# Nanobody mutations against CcmA

The target was the cell shape determination protein CcmA from a Marinimicrobia bacterium.

Target sequence: MSLLNNKNNNISSIVGPEMEIKGDVSVKGDLLIYGTIHGDVKSSGDIITAKDSVINGNMESQNASISGKIKGNLAIKSKITLKKNAHLEGDLKAAIITLEEGAKFDGMCSMVNQKLNNATTINRSFKTANEQV

Starting nanobody, numbered sequentially along its chain: EVQLVESGGGLVQPGGSLRLSCVGSGRTDSIVMMGWYRQAPGQEPEFLARIILFGNIYYADSVKGRFTISRDLAKSTVYLQMDYLKPEDTAVYYCNAATVETPDYAWGQGTQVTVSS

Computed backbone of the complex, before any changes:
């Protein structure tokens, strides 16, 4: 392993392709998932799943880009993209949902308001559709 | 597979500025992260900055406020604007990227930055 392929990578929030986690994962900040997780996954930031990743459990994040398989429900506060290799079995809630040609989705989809810092930014709060029921 | 080429290095006086560029080619649609590292002679490689798919940006404390990472998605290019350069910033600067297929970084060949009177 060369110094240029730094094994620490300064990225403490990567689940490598050889990892299999049995249990829930909670991260402050962004999370890149190349491996397998059996449990719920929560991030205060964004979650990106790789082409061969597998998640059996529910997922919560700010934004998400899904390229692998998920069996469980997704609650995404803002934007989710299901990429061409994605396979989701479960329900999906997000403000903006994009499905690329080739993505597989078997479940129910609900588009909800984007969560904003409404208490501190009145102009943004009153200009958005986040007042819907 | 992704190939990366850095440019913009050179000799600059203390207090000066440089802008580095890193152009990606190949399967650039698979990139989920691009960033910058540097390595001075006899030192370990140092993380500087990265930008990830949704635009979130991370800086090392050592360069926060002086260095700015940005990107042009259409050109698959990431930039590092370096201001208020110090002799301690002298190093070879490397661009890297990770993809949806592997966290193993693709690396450029590096570009030399020398800060000297």
């Amino acid at each position: 392993m060369s110094l240029l392929n730094n094994k620490n990578n300064n990225i403490s929030s990567i689940v490598g392709p050889e990892m299999e986690i049995k249990g829930d994962v909670s991260v402050k900040g962004d999370l890149l998932i190349y491996g397998t997780i059996h449990g719920d996954v929560k991030s205060s930031g964004d979650i990106i799943t790789a082409k061969d990743s597998v998640i059996n459990g529910n997922m919560e994040s700010q934004n998400a880009s899904i390229s692998g398989k998920i069996k469980g429900n997704l609650a995404i506060k803002s934007k989710i993209t299901l990429k061409k290799n994605a396979h989701l079995e479960g329900d999906l809630k997000a403000a903006i949902i994009t499905l690329e040609e080739g993505a597989k989705f078997d479940g129910m989809c609900s588009m909800v308001n984007q969560k904003l810092n409404n208490a501190t930014t009145i102009n943004r709060s009153f200009k958005t559709a986040n007042e819907q029921v | 597979e992704v190939q990366l080429v850095e440019s913009g290095g050179g000799l600059v006086q203390p207090g000066g500025s440089l802008r580095l560029s890193c152009v990606g080619s190949g399967r650039t649609d698979s990139i989920v992260m691009m960033g910058w590292y540097r390595q001075a002679p006899g030192q370990e490689p140092e993380f500087l900055a990265r930008i990830i798919l949704f635009g979130n940006i991370y800086y090392a404390d050592s360069v926060k406020g002086r260095f700015t990472i940005s990107r042009d998605l259409a050109k698959s290019t990431v930039y590092l604007q370096m201001d208020y350069l110090k002799p301690e910033d002298t190093a070879v600067y490397y661009c890297n990227a990770a993809t949806v297929e592997t966290p193993d970084y693709a690396w450029g060949q590096g570009t030399q930055v020398t800060v000297s009177s």

All structures and binding outcomes were computed predictions, not measurements.

## Round 1

Glutamate went in place of the binder's Asn56, a CDR2 residue hydrogen-bonded to target Asp30 and Asp46. The mutation yielded a looser predicted binder and was dropped. No reliable pose emerged. Trading a hydrogen-bond donor for a negative charge beside two aspartates was probably costly in this parent sequence.

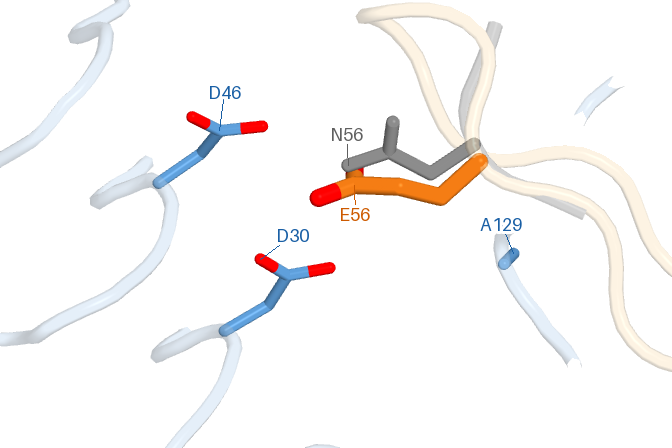
Glutamate in place of Asn56 near target Asp30 and Asp46, with the old side chain gray, the new one orange and target residues blue. Each close-up shows one of several predicted models, with close polar atoms joined by dashes; the discussion ignores those that don't recur across predictions.

## Round 2

The binder received serine in place of Arg50 (CDR2), which lay against target Ile11, and isoleucine in place of Val100 (CDR3), which bonded backbone to backbone with target Lys51. The predicted binding call was no change, so the parent sequence stayed. Ser50 made no lasting contact, while Ile100 kept the backbone bond, which needs no particular side chain.

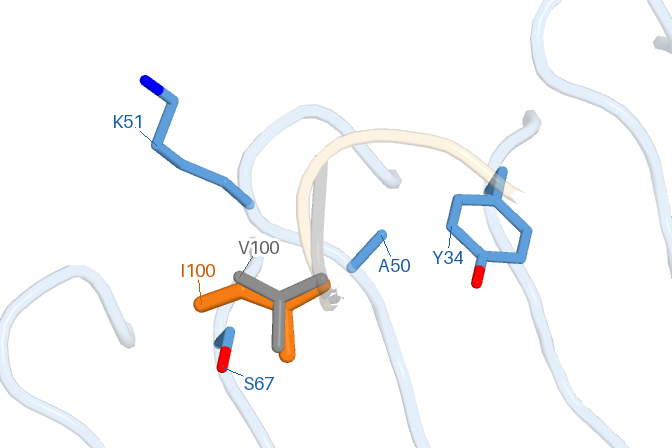
Isoleucine in place of Val100, with target Tyr34, Ala50, Lys51 and Ser67.

## Round 3

Glycine went in place of the binder's Val32 (CDR1), which rested on target Ile48. Predicted affinity fell sharply, and the mutation was discarded. The complex could not be placed confidently. Glycine probably removed a hydrophobic support and loosened the loop.

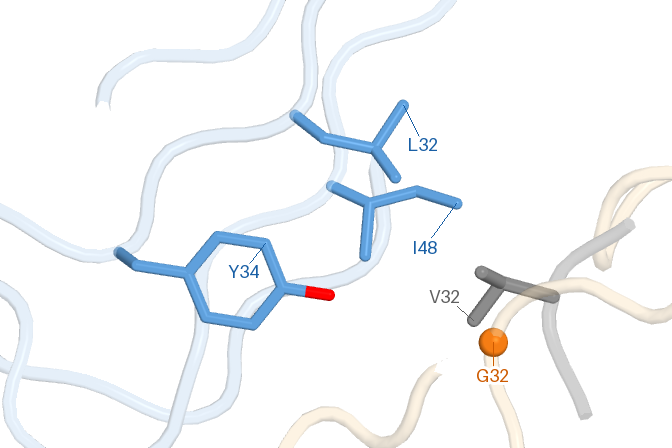
Glycine in place of Val32, with target Leu32, Tyr34 and Ile48.

## Round 4

The binder took tyrosine in place of Leu53 (CDR2), which touched target Ile48, and aspartate in place of Val100, the backbone partner of target Lys51. The model suggested greatly enhanced recognition, and this became the parent sequence.

In a shifted pose, Tyr53 lay against target Ser65. Asp100 kept the backbone bond and added a hydrogen bond to target Ser67 and a salt bridge to target Lys83, which also gained a backbone hydrogen bond with binder Asp29. An acid plausibly suited this lysine-rich patch, though the round could not separate the two mutations.

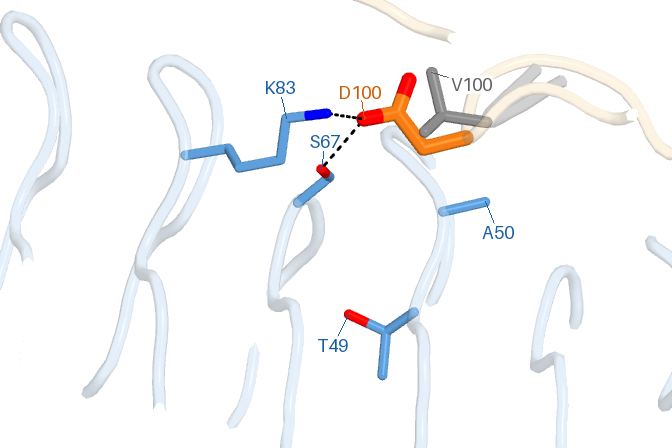
Aspartate in place of Val100, with target Thr49, Ala50, Ser67 and Lys83.

## Round 5

Serine went in place of the binder's Asp100, which engaged target Lys51, Ser67 and Lys83. Binding was predicted to weaken, so aspartate stayed. The pose moved, and Ser100 retained only the backbone bond to Lys51. A small polar group apparently could not replace the carboxylate.

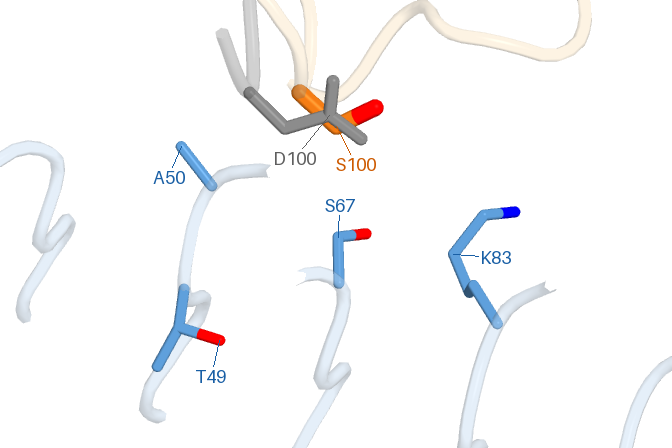
Serine in place of Asp100, with target Thr49, Ala50, Ser67 and Lys83.

## Round 6

The binder received proline in place of Asp29 (CDR1), valine in place of Phe54 (CDR2), arginine in place of Asp100 and asparagine in place of Pro103 (CDR3). On the target, Asp29 had engaged Lys83 and Lys84; Phe54 had covered Asp46, Asn63 to Ser65 and Lys79; Asp100 had held Lys51, Ser67 and Lys83; and Pro103 had touched Pro17 and Tyr34.

The mutant was expected to bind far less avidly and was set aside. It had no dependable pose. Charge reversal beside target Lys83 and loss of the aromatic ring were plausible causes, neither isolated here.

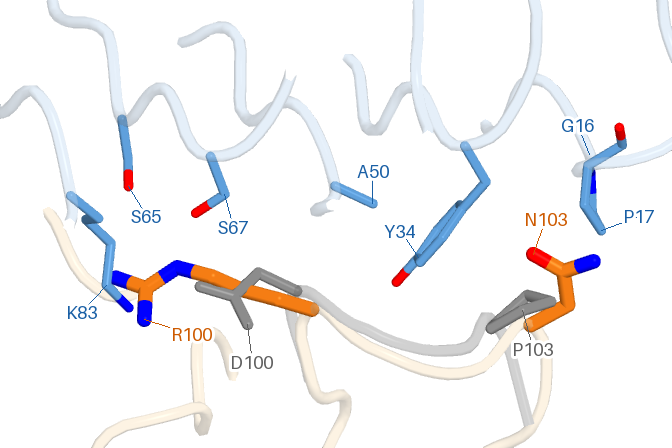
Arginine in place of Asp100 and asparagine in place of Pro103, laid onto the earlier pose, with target Pro17, Tyr34, Ser67 and Lys83.

## Round 7

Aspartate went in place of the binder's Thr102 (CDR3), which grazed target Tyr34. This yielded a predicted binder equivalent to the parent sequence and was not kept. Asp102 stayed just as peripheral, probably explaining the indifference, although binder Glu101 gained contact with target Lys51.

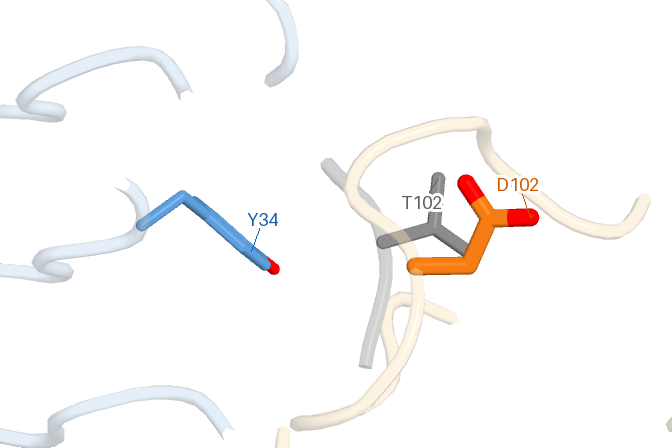
Aspartate in place of Thr102, with target Tyr34.

## Round 8

Alanine went in place of the binder's Pro103, which sat against target Pro17 and Tyr34. The predicted call was a gain, and the mutation joined the parent sequence. Ala103 kept both contacts, while binder Phe54 lost its contact with target Asp46 and binder Asn56 its bond to target Asp30. The contacts did not explain the gain.

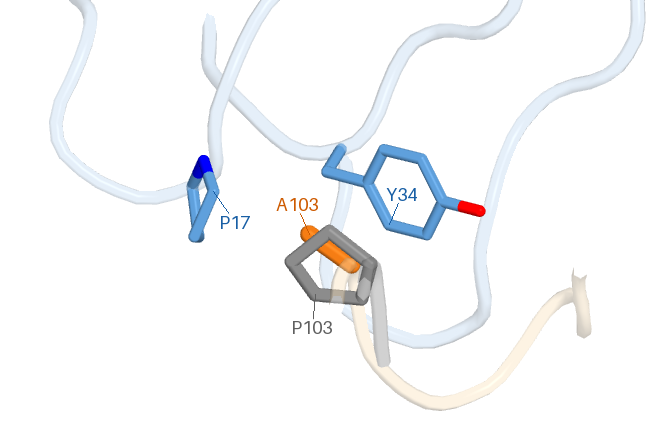
Alanine in place of Pro103, with target Pro17 and Tyr34.

## Round 9

The binder took glutamine in place of Asp29, threonine in place of Val32, glutamine in place of Phe54 and asparagine in place of Thr102. The old residues had respectively met target Lys83 and Lys84, Ile48, the patch around Ala64, and Tyr34, the last through a backbone hydrogen bond.

Computed affinity dropped steeply, and none was retained. No credible pose was found. Making two hydrophobic contacts polar while removing a salt bridge may have cost too much at once.

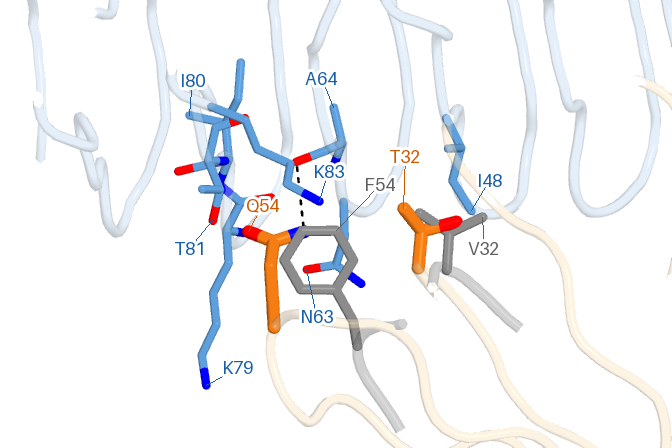
Glutamine in place of Phe54 and threonine in place of Val32, with target Ile48, Asn63, Ala64 and Lys79.

## Round 10

Isoleucine went in place of the binder's Asp100, the partner of target Lys51, Ser67 and Lys83. The model suggested severely hindered recognition, so the parent sequence stood. In a shifted pose, Ile100 kept the backbone bond and touched Ser67 but formed no salt bridge, and binder Asp29 lost target Lys83 and Lys84. The aspartate at 100 thus seemed to steady CDR1's contacts too.

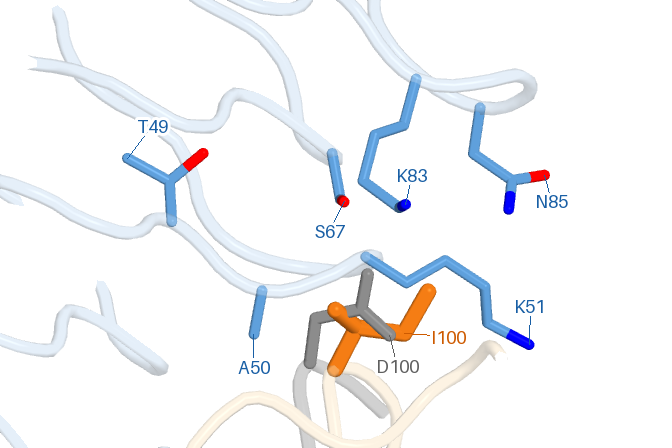
Isoleucine in place of Asp100, with target Lys51, Ser67 and Lys83.

## Round 11

The binder received glutamine in place of Arg27 (CDR1), serine in place of Phe54, threonine in place of Tyr58 (CDR2) and aspartate in place of Thr99 (CDR3). On the target, Arg27 had faced the like-charged Lys84, Phe54 had covered the Ala64 patch, Tyr58 had touched Asn10 and hydrogen-bonded to Asp30, and Thr99 had made a backbone hydrogen bond to Tyr34.

Binding was predicted to weaken greatly, and the variant was dropped. The pose changed: Asp99 kept its bond, but Gln27 had no stable contact, Ser54 and Thr58 only brushed the target, and binder Asp29 lost both lysines. New contacts, including a salt bridge from binder Arg50 to target Asp30, apparently could not offset losing two aromatic rings.

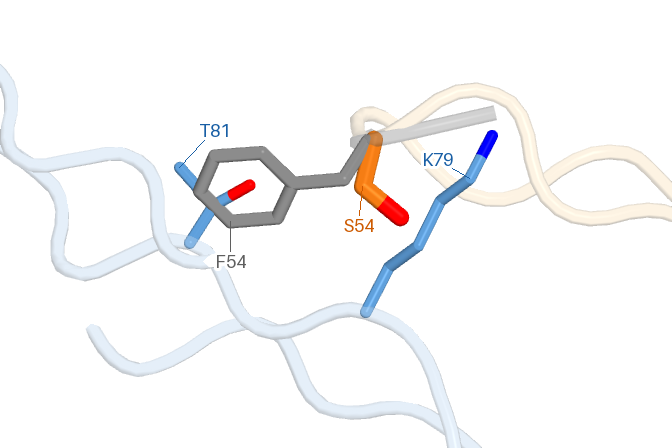
Serine in place of Phe54, with the old binder laid onto the new pose beside target Lys79 and Thr81.

## Round 12

The binder took leucine in place of Tyr53, which touched target Ser65, and valine in place of Asp100, which engaged target Lys51, Ser67 and Lys83. The mutant was expected to bind much less avidly and was not kept. Leu53 returned to target Ile48, and Val100 lacked the Ser67 hydrogen bond and Lys83 salt bridge. Losing the acid could have accounted for this, leaving tyrosine's contribution uncertain.

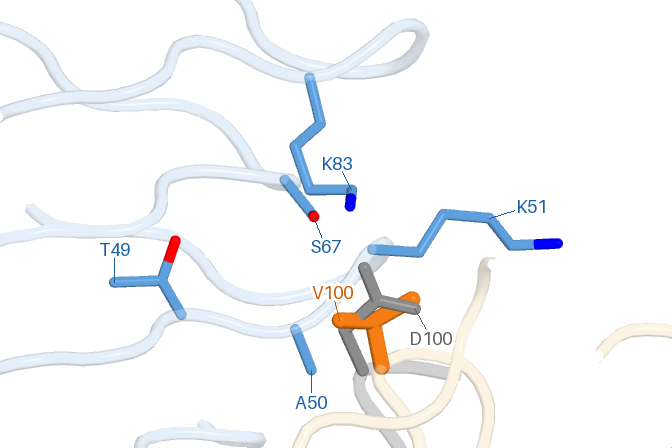
Valine in place of Asp100, with target Lys51, Ser67 and Lys83.

## Round 13

The binder received threonine in place of Met34 (CDR1), leucine in place of Tyr53, valine in place of Asp100 and proline in place of Ala103. Met34 had no regular contact; the others had respectively met target Ser65, the Lys83 patch, and Pro17 with Tyr34.

This yielded a far looser predicted binder, leaving the parent sequence unchanged. The pose shifted, Val100 kept only its backbone bond, and binder Asp29 lost its salt bridge to target Lys84. The mutations shared with round 12 probably sufficed to cause the decline.

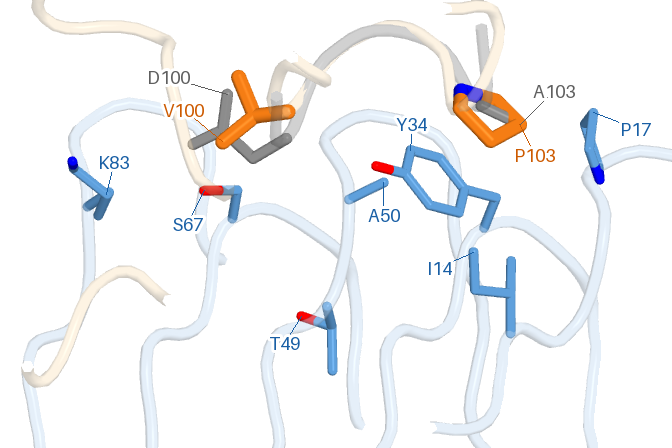
Valine in place of Asp100 and proline in place of Ala103, with target Pro17, Tyr34, Ser67 and Lys83.

## Round 14

The binder took serine in place of Met34, leucine in place of Ile52 (CDR2), glutamate in place of Asn56 and leucine in place of Ala98 (CDR3). Met34 had no lasting contact, Ile52 skimmed target Ser12, Asp30, Asp46 and Ile48, Asn56 hydrogen-bonded to target Asp46, and Ala98 grazed target Leu32 and Tyr34.

The predicted call was a gain, and all four entered the parent sequence. Leu52 settled against target Asp30, Leu98 lightly touched target Ile14, Leu32 and Tyr34, and Ser34 remained uninvolved. Glu56 sat near the like-charged target Asp46. Better packing may have outweighed that repulsion, and unlike in round 1, Asn56 had only one hydrogen-bond partner to lose. No single mutation could be credited.

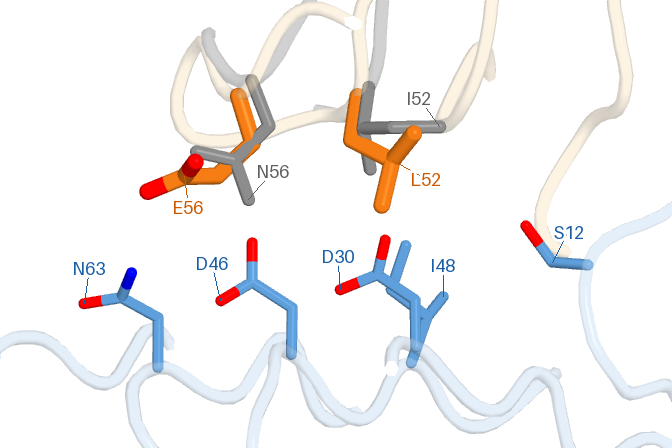
Leucine in place of Ile52 and glutamate in place of Asn56, with target Asp30, Asp46 and Ile48.

## Round 15

Proline went in place of the binder's Ala103, which touched target Tyr34. Predicted affinity stayed about level, so alanine remained. The pose shifted and Pro103 also reached target Pro17. Alanine's earlier advantage apparently depended on the surrounding sequence.

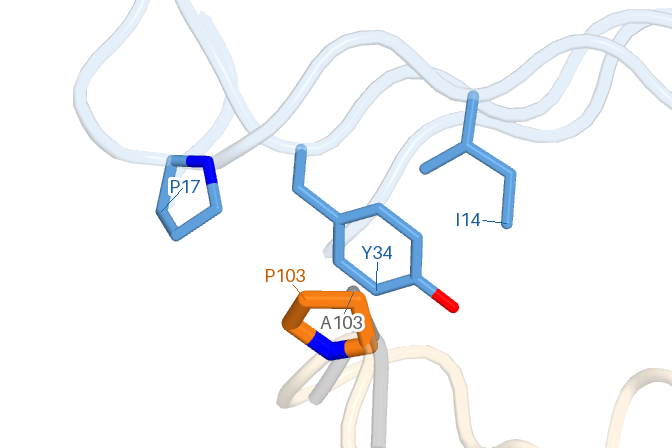
Proline in place of Ala103, with target Ile14, Pro17 and Tyr34.

## The resulting design

The best design carried the mutations from rounds 4, 8 and 14. It had a confidently modelled interface and was predicted to bind far better than the start.

Final sequence: EVQLVESGGGLVQPGGSLRLSCVGSGRTDSIVMSGWYRQAPGQEPEFLARILYFGEIYYADSVKGRFTISRDLAKSTVYLQMDYLKPEDTAVYYCNALTDETADYAWGQGTQVTVSS

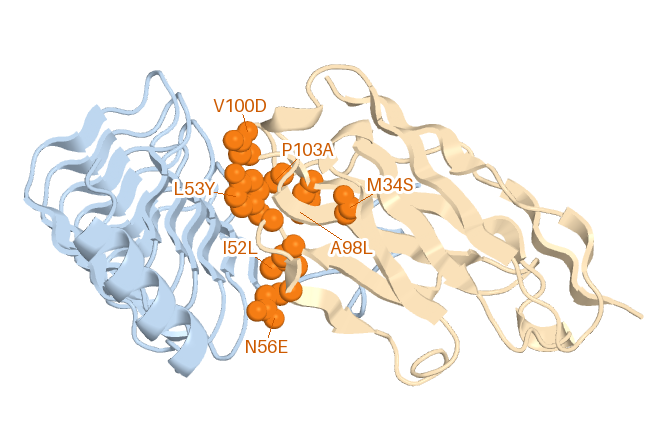
The final complex, with the target pale blue, the binder pale orange and side chains differing from the start as orange spheres.

## What CcmA wants from a binder

The predictions most clearly favored aspartate at binder position 100, pairing with target Ser67 and Lys83 while its backbone held Lys51. They also favored a hydrophobic side chain at 32, with valine resting on target Ile48.

Support from combined mutations was less direct for an acid at binder position 29 beside target Lys84, phenylalanine at 54 over target Asn63 to Ser65 and Lys79, and tyrosines at 53 and 58 against target Ser65 and Asp30. Binder positions 99 and 102 contributed backbone hydrogen bonds to target Tyr34, and alanine sufficed at 103.

The predictions argued against neutral or positive residues at 100, glycine at 32 and, tentatively, replacing the CDR2 aromatics. Glutamate at 56, facing the target's aspartates, was unfavorable alone and was carried forward only alongside other mutations.